# An antibody against the loops and helices of a TIGR01244 family protein

A lone tryptophan stood out in the site, at the end of a loop rich in glycine and acidic residues. Nearby lay a glycine-proline turn and a helical patch with an arginine beside several greasy side chains. The target was a TIGR01244 family protein from Rhizobiaceae, and the binder was an antibody Fv.

Target: MQVRDITPNFHVTGQLRPADISKAAEAGYCAVICMRPDGEGWGQPKFSEIEAAGKASNIAVHYIPVGGPAVPMEQARKLRALLNETEGPVLAFCASGQRCAGLYQMAQQFGG

Starting antibody: VH: EVQLQQSGPGLVKPSQTLSLTCAISGDSVTNYRAFWNWIRQSPSRGLEWLGRTLYALIWENDYAVSVKSRITINPDTSKNQFSLQLNSVTPEDTAVYYCARFLWISPRDTDPKDVAVWGQGTMVTVSS VL: QAVVTQPASVSGSPGQSITISCTGTSSDVRIDDYVSWYQQHPGKAPKLIIYEVSKRPSGISYRFSGSKSGNTASLTISGLQAEDEANYYCSSGAGGQSFGGGTKVTVL

Predicted structure:
């Protein structure tokens, strides 16, 4: 995993596979956020597979897709609410991590 | 009704850059539900996906491995278009080039229209 | 590089049913739930006939049906007609990132 720290508690990365979720748990993340809509890319794991891996590793996994039918402002509000209720580092992923960083910046406009 | 209109030269010399444009009517290139694709077709290889761009807060591109080092797809929001540039072409790049919009279907779409819309196609020959 | 395979040709007589397969190339490169099928007549752009494995766009005949089992998607054309003579392509992925090599359907 090539991880970029946006803040000490919000990190972003590219596409994760189910096997990477146990690594995220071992690295000390409190939660993983999938921001890539299902079916966007060839061979992309479904969110349900990522969620199952999270359950197996006792780490919370959330689905806040950016793109597809999702409205960006609604997703930014969901991210703000989640971050306000999460104590510790969170790992968000999409195809490259760039959408995750973009949604985080949009979520900051709601002030929490 | 969504329509895609292609433009660009049909003849390109080897080692030059192939450049095509796809104009969009009936939709916006910033539509979050749309994938904006370039696909080509030759008798020997059939349909070959080259790459796409999409708008999801930022512009993201994804390119086929076979052309990744030579391809650029650019949106133009002011003209409501997207373009293809393929550098360093050879005769093996001779093909009919299509732009296409593939729509992401919402669960609320009970009778979706224009799920896949293709441009008219542009025959591009790479020859001296 | 094609990551799904199709037979090169399939033929049938008018009124028969034919099936075209679309198979992932390995156990690691598998067909997903976003399989589409396209019909292409000579000189024309491809036309979508099936999306998301089995869904028919408005205006597409019920003679066309799609299914998926394991790593293989299938297009079935029932009641074969002369106008069904065309090339048929499958693709996998919501963005159409992987096309099969195409299947020429001949109506005998």

The structures and all effects on binding are a model's predictions, plausible guesses at best, and none was measured. Each mutant was compared with the parent, the best design up to that point. Antibody residues carry VH or VL and are numbered sequentially along each chain; bare residue names belong to the target.

## CDR-H2 and the charged residues

The first mutant combined VH E60Y, VL G93L and VL Q97D. VH E60 had formed a salt bridge with R99, while VL G93 grazed G39 and VL Q97 brushed E40 and W42. Predicted binding was weaker. The model could not place the antibody reliably; losing the salt bridge may have contributed, but so may either VL swap.

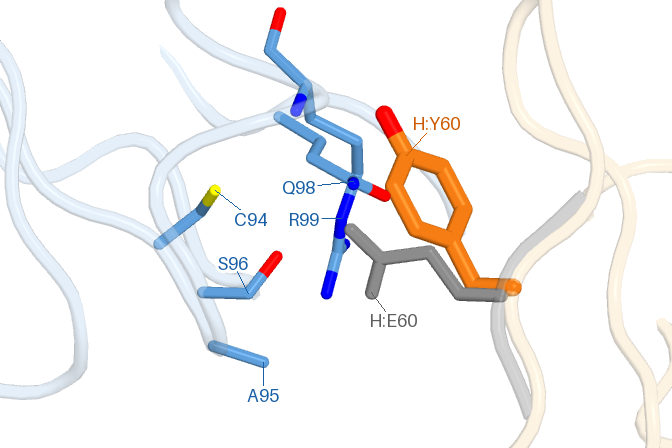
VH E60Y overlaid on the parent's pose near Q98 and R99, with the old side chain gray, the new one orange and target residues blue. Each close-up shows one of several predicted models, with close polar atoms joined by dashes; only those that persist from model to model count as bonds in the text.

Next came VH R52A, VH S106T and VL Y34L. VH R52 had hydrogen-bonded to the E40 backbone, close to the like-charged R36. VH S106 had skimmed P69, and VL Y34 had rested on G39. Predicted binding was greatly reduced. No dependable pose emerged, though shrinking two side chains against the same loop plausibly removed support.

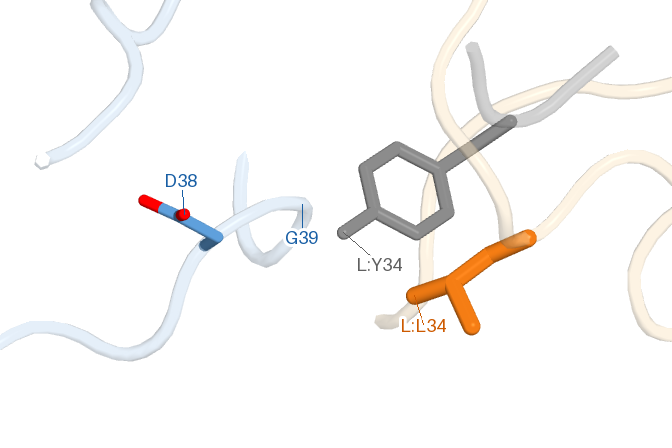
VL Y34L beside D38 and G39.

VH R52E and VH S106K revisited those contacts with E40 and P69, joined by VL S92G, where serine had touched W42. The trio was predicted to be strongly deleterious. Its placement was also uncertain. A glutamate might suit R36 yet repel E40, although its effect could not be separated from the others.

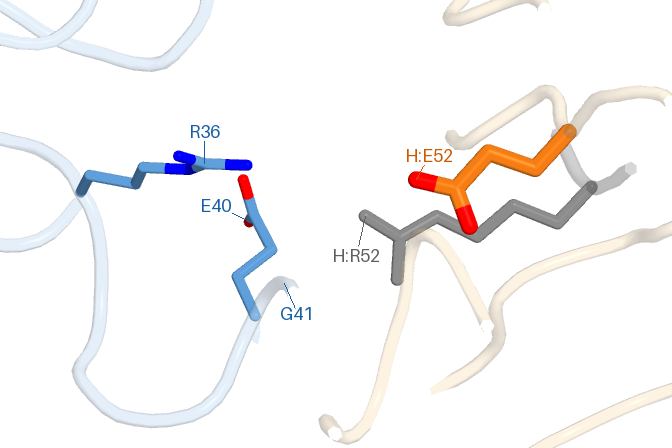
VH R52E near R36, E40 and G41.

VH R52F changed only the arginine bonded to the E40 backbone. Predicted binding was essentially unchanged. The phenylalanine hardly reached E40, so the hydrogen bond seemed dispensable, or its loss was offset by removing a positive charge near R36. The parent was kept.

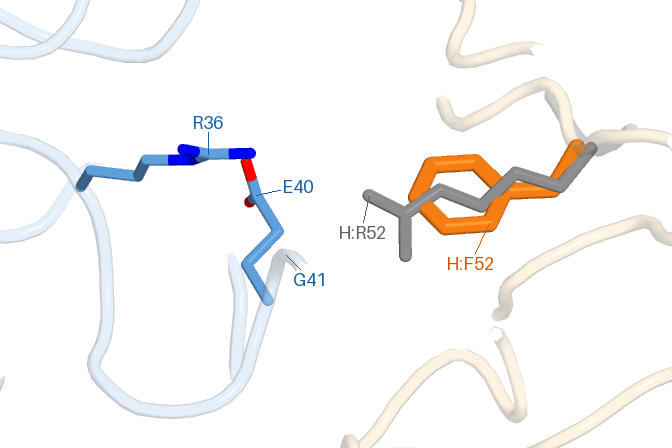
VH R52F with R36, E40 and G41.

## Around W42 and P69

VL I31V shortened a CDR-L1 side chain that had only brushed W42. The swap was predicted to be neutral. Valine made no lasting contact, suggesting that this position contributed little.

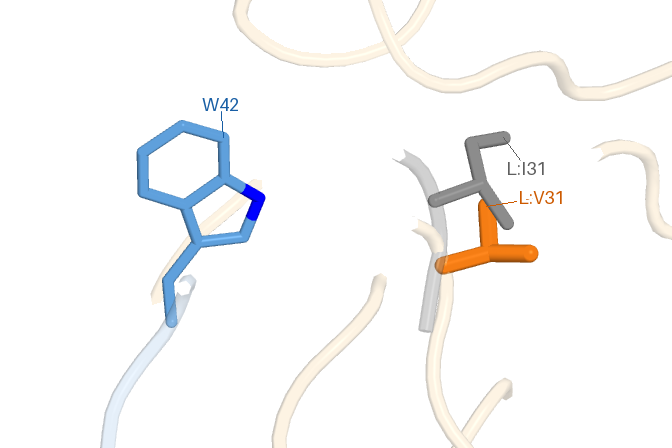
VL I31V next to W42.

In CDR-H1, VH R33L replaced an arginine lying against P69. Predicted binding stayed about the same. Leucine covered G68 and P69, and VH P107 also met P69. The arginine's hydrocarbon stem probably mattered more than its charge.

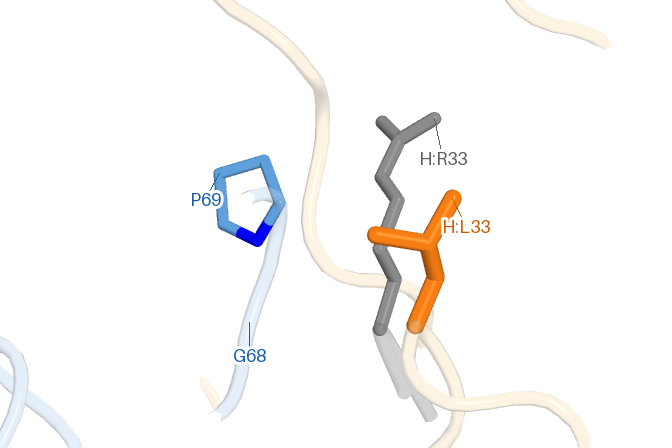
VH R33L at G68 and P69.

VL D32Y, VL S92R and VL S98T were tried together. The aspartate had no regular partner, whereas both serines sat against W42. Predicted binding was much weaker. Without a trustworthy pose, crowding of the tryptophan by larger neighbors remained only a possible explanation.

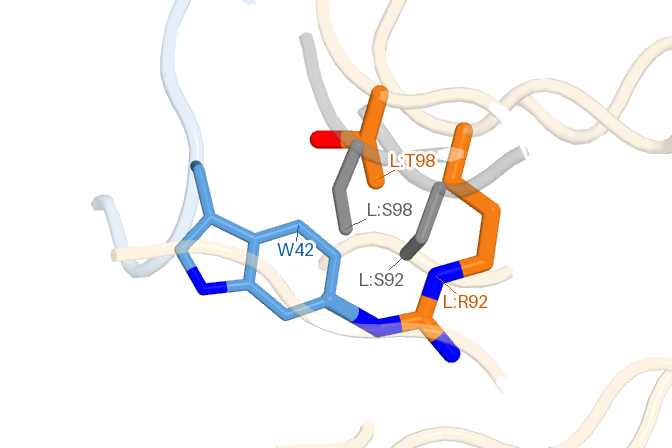
VL S98T and VL S92R around W42.

VH R33S put a small polar residue where arginine had covered P69. This was predicted to be deleterious. Serine only grazed G68 and P69, although VH S106 now leaned on the proline. Given the leucine result, the position appeared to need enough nonpolar length to cover the turn.

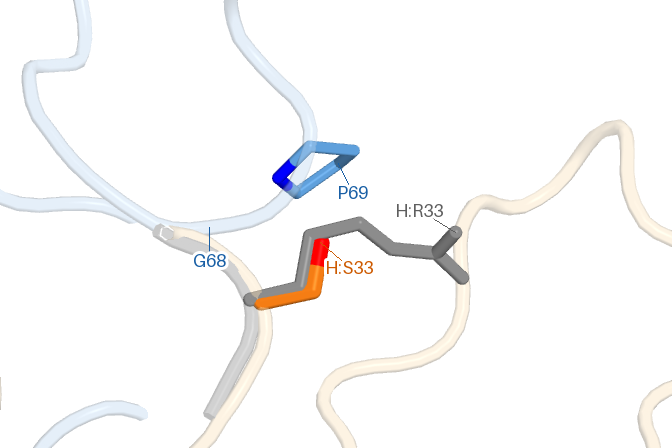
VH R33S facing G68 and P69.

## The backbone at G68 and G39

VH Y32S was paired with VH I58V. The tyrosine had touched P72 and shared a backbone hydrogen bond with G68; the isoleucine had lain against Q98 and R99. Predicted binding improved, and this mutant became the parent. Serine kept the backbone bond but gave up P72, while valine retained both partners. A smaller residue may have fitted the turn more easily, though this pair alone could not show which swap helped.

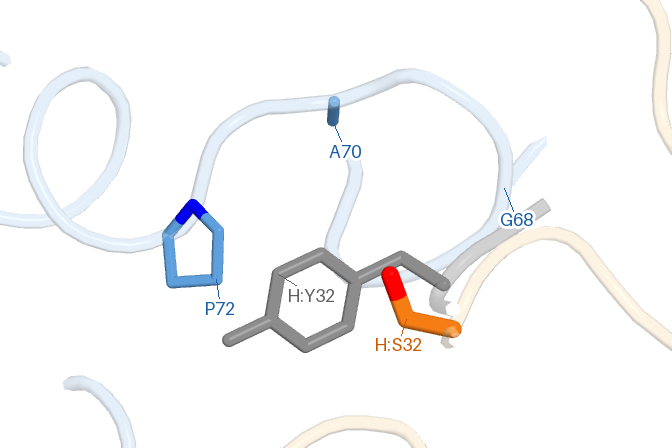
VH Y32S near G68, A70 and P72.

The following mutant carried VH S32Y, VH R33K and VL D33H. The old residues had, respectively, bonded to G68, covered P69 and formed a salt bridge with K46. Predicted binding fell sharply. Tyrosine and lysine only skimmed the turn, histidine found no steady partner, and VH F35 lost E40. With both the backbone bond and the salt bridge gone, the damage probably had several sources.

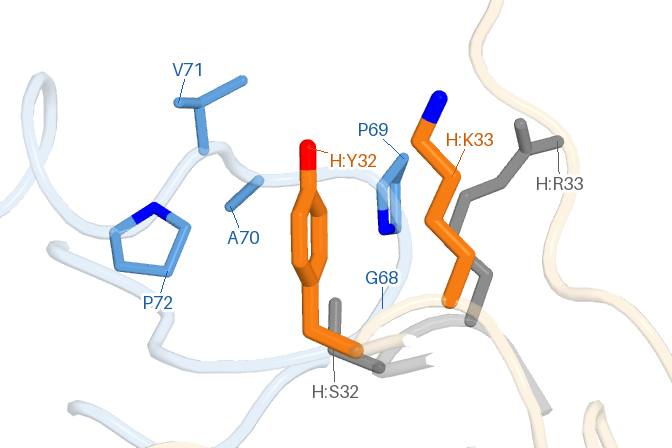
VH S32Y and VH R33K along the target stretch from G68 to P72.

VL A94P altered a CDR-L3 residue whose backbone had hydrogen-bonded to that of G39. It was predicted to be beneficial and was carried forward. The bond disappeared, but proline nestled against G39, E40, G41 and W42. Its ring may have stiffened CDR-L3 while fitting the exposed backbone of this glycine-rich loop. Elsewhere, VH S32 added a hydrogen bond to G68, VH L57 traded P72 for G102, and VH W104 left G39 and E40 while bonding to the D38 backbone.

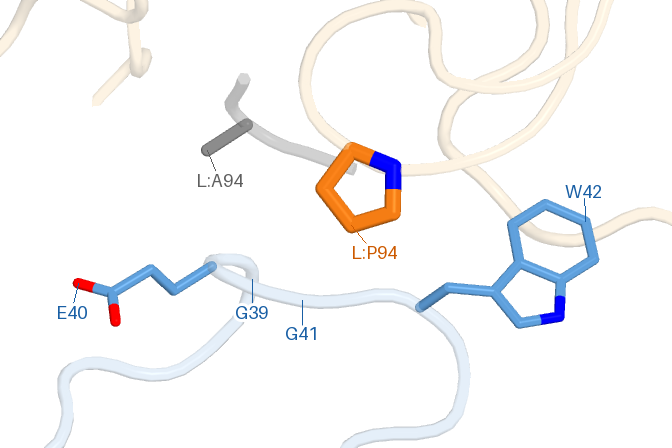
VL A94P against G39, E40, G41 and W42.

## From the helical patch to the acidic loop

VH V58I restored isoleucine where valine had touched Q98 and R99. The predicted effect was neutral, so valine stayed. The contacts were the same, which pointed to VH Y32S as the likelier source of the earlier paired gain.

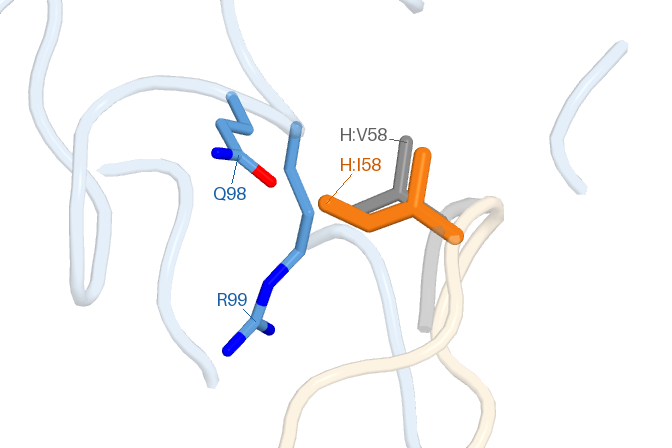
VH V58I beside Q98 and R99.

In CDR-H3, VH W104H replaced a tryptophan that had touched P37, G68 and P69 and bonded to the D38 backbone. Predicted binding was stronger, making this the new parent. Histidine kept that bond and exchanged P69 for G39 and E40, while VH L57 shifted from M106 to P72. The smaller, more polar ring probably suited the acidic loop while still supplying a hydrogen-bonding nitrogen.

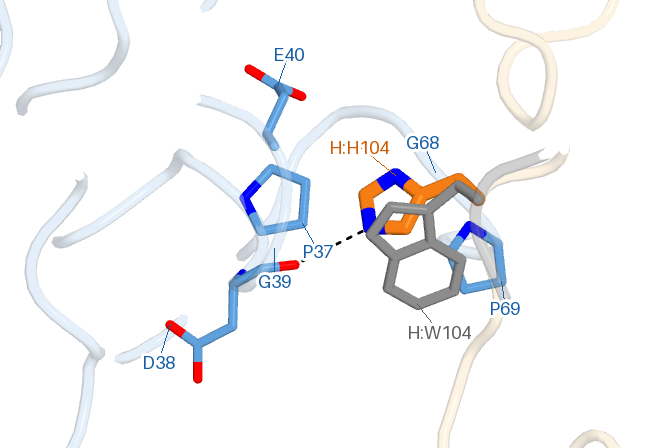
VH W104H between the P37 to E40 loop and G68 and P69.

VH S32I, VH L54Y and VL P94S then changed the serine bonded to G68, a leucine on E40 and the proline along G39 to G41. Together they were predicted to be highly deleterious. Isoleucine kept only the backbone bond to G68, and VH L57 lost P72. Tyrosine hydrogen-bonded to E40 and the new serine to G39, but these bonds apparently could not make up for the lost VH S32 hydroxyl and proline ring.

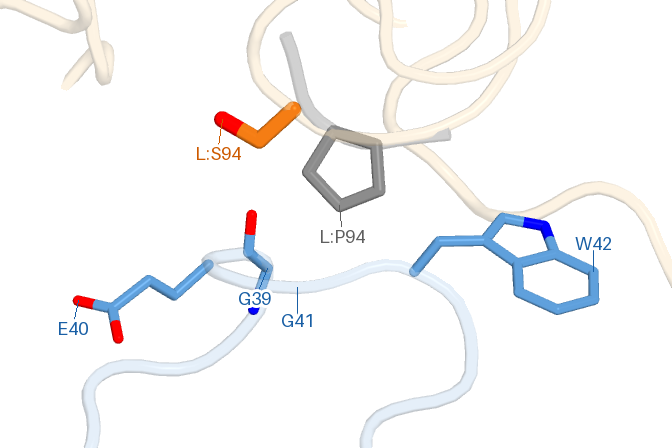
VL P94S alongside G39, E40, G41 and W42.

VH L57G removed a side chain that had packed against V66, P72 and L103. Predicted binding was far weaker. Glycine held no stable contact, and a new touch between VL V29 and W42 did not compensate. The leucine was probably a hydrophobic anchor, though glycine may also have loosened CDR-H2.

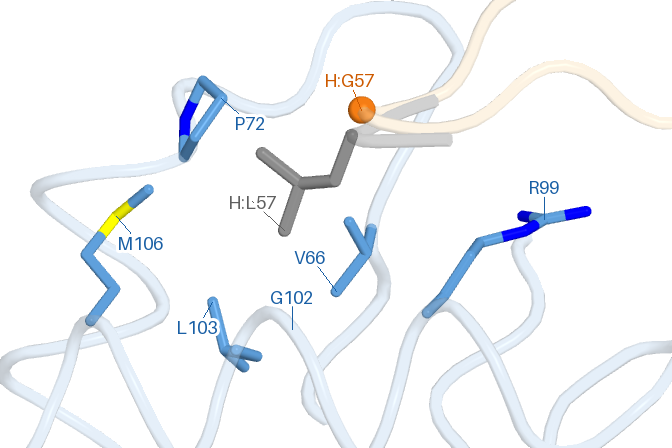
VH L57G at the patch including V66, P72, L103 and M106.

VL S92A took the hydroxyl off a serine lying against W42. Predicted binding barely moved, and the swap was not kept. Alanine still met W42, as did VL V29, so a small side chain seemed sufficient.

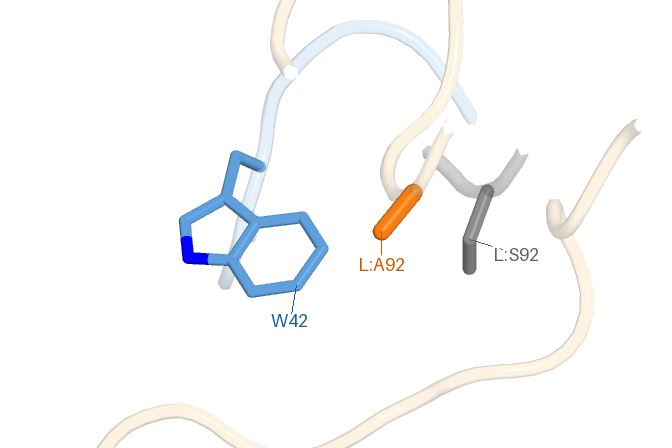
VL S92A against W42.

Another mutant brought together VH L54F, VH V58I and VH S106D, whose old residues had touched E40, touched Q98 and R99, and grazed P69, respectively. Predicted binding improved, and all three were kept. Phenylalanine and isoleucine retained the same partners, and aspartate settled against P69. VH L57 lost P72, while VH E60 no longer sat near the like-charged E40. Since VH V58I had been neutral alone, the gain likely came from one or both of the other swaps.

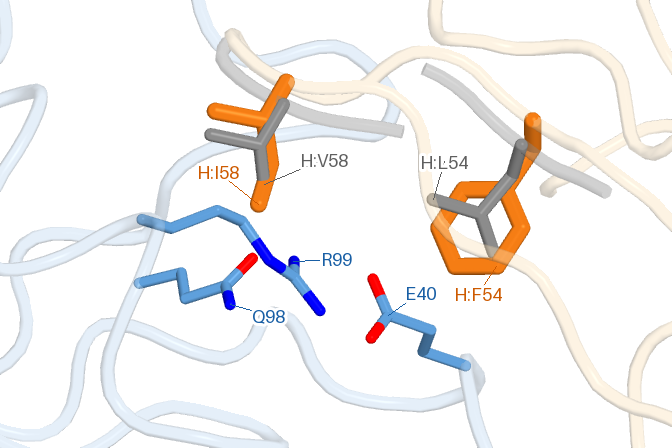
VH V58I and VH L54F with E40, Q98 and R99.

## The whole interface

That last mutant was the best overall, with a confidently modelled interface and much stronger predicted binding than the start. It differed by VH Y32S, VH L54F, VH W104H, VH S106D and VL A94P.

Final antibody: VH: EVQLQQSGPGLVKPSQTLSLTCAISGDSVTNSRAFWNWIRQSPSRGLEWLGRTFYALIWENDYAVSVKSRITINPDTSKNQFSLQLNSVTPEDTAVYYCARFLHIDPRDTDPKDVAVWGQGTMVTVSS VL: QAVVTQPASVSGSPGQSITISCTGTSSDVRIDDYVSWYQQHPGKAPKLIIYEVSKRPSGISYRFSGSKSGNTASLTISGLQAEDEANYYCSSGPGGQSFGGGTKVTVL

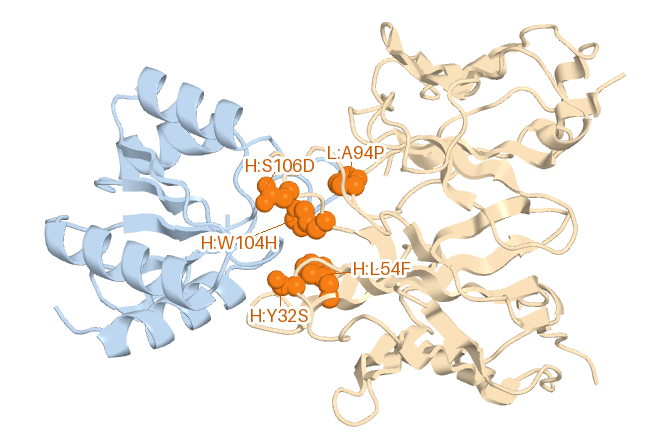
The final complex, with the target pale blue, the antibody pale orange and side chains that differ from the start as orange spheres.

The predictions favored a hydrophobic anchor at VH L57, against V66, G102, L103 and M106. Beside it, either valine or isoleucine served at VH 58, and VH E60 kept its salt bridge to R99, though that bridge was never tested alone.

Along the loops, they favored compact residues that fitted the target's backbone: serine at VH 32 bonding to G68, histidine at VH 104 bonding to D38, and proline at VL 94 against G39 to G41. P69 was best covered by a side chain with nonpolar length at VH 33, and serine or alanine sufficed at VL 92 beside W42. VH F54 on E40 and VH D106 on P69 were supported only in combination.

The clearest things to avoid were stripping the side chain from VH 57 and shortening VH 33 to serine. Bulk at VH 32 or VL 92 and the loss of salt bridges also accompanied weaker predicted binding, but always alongside other swaps.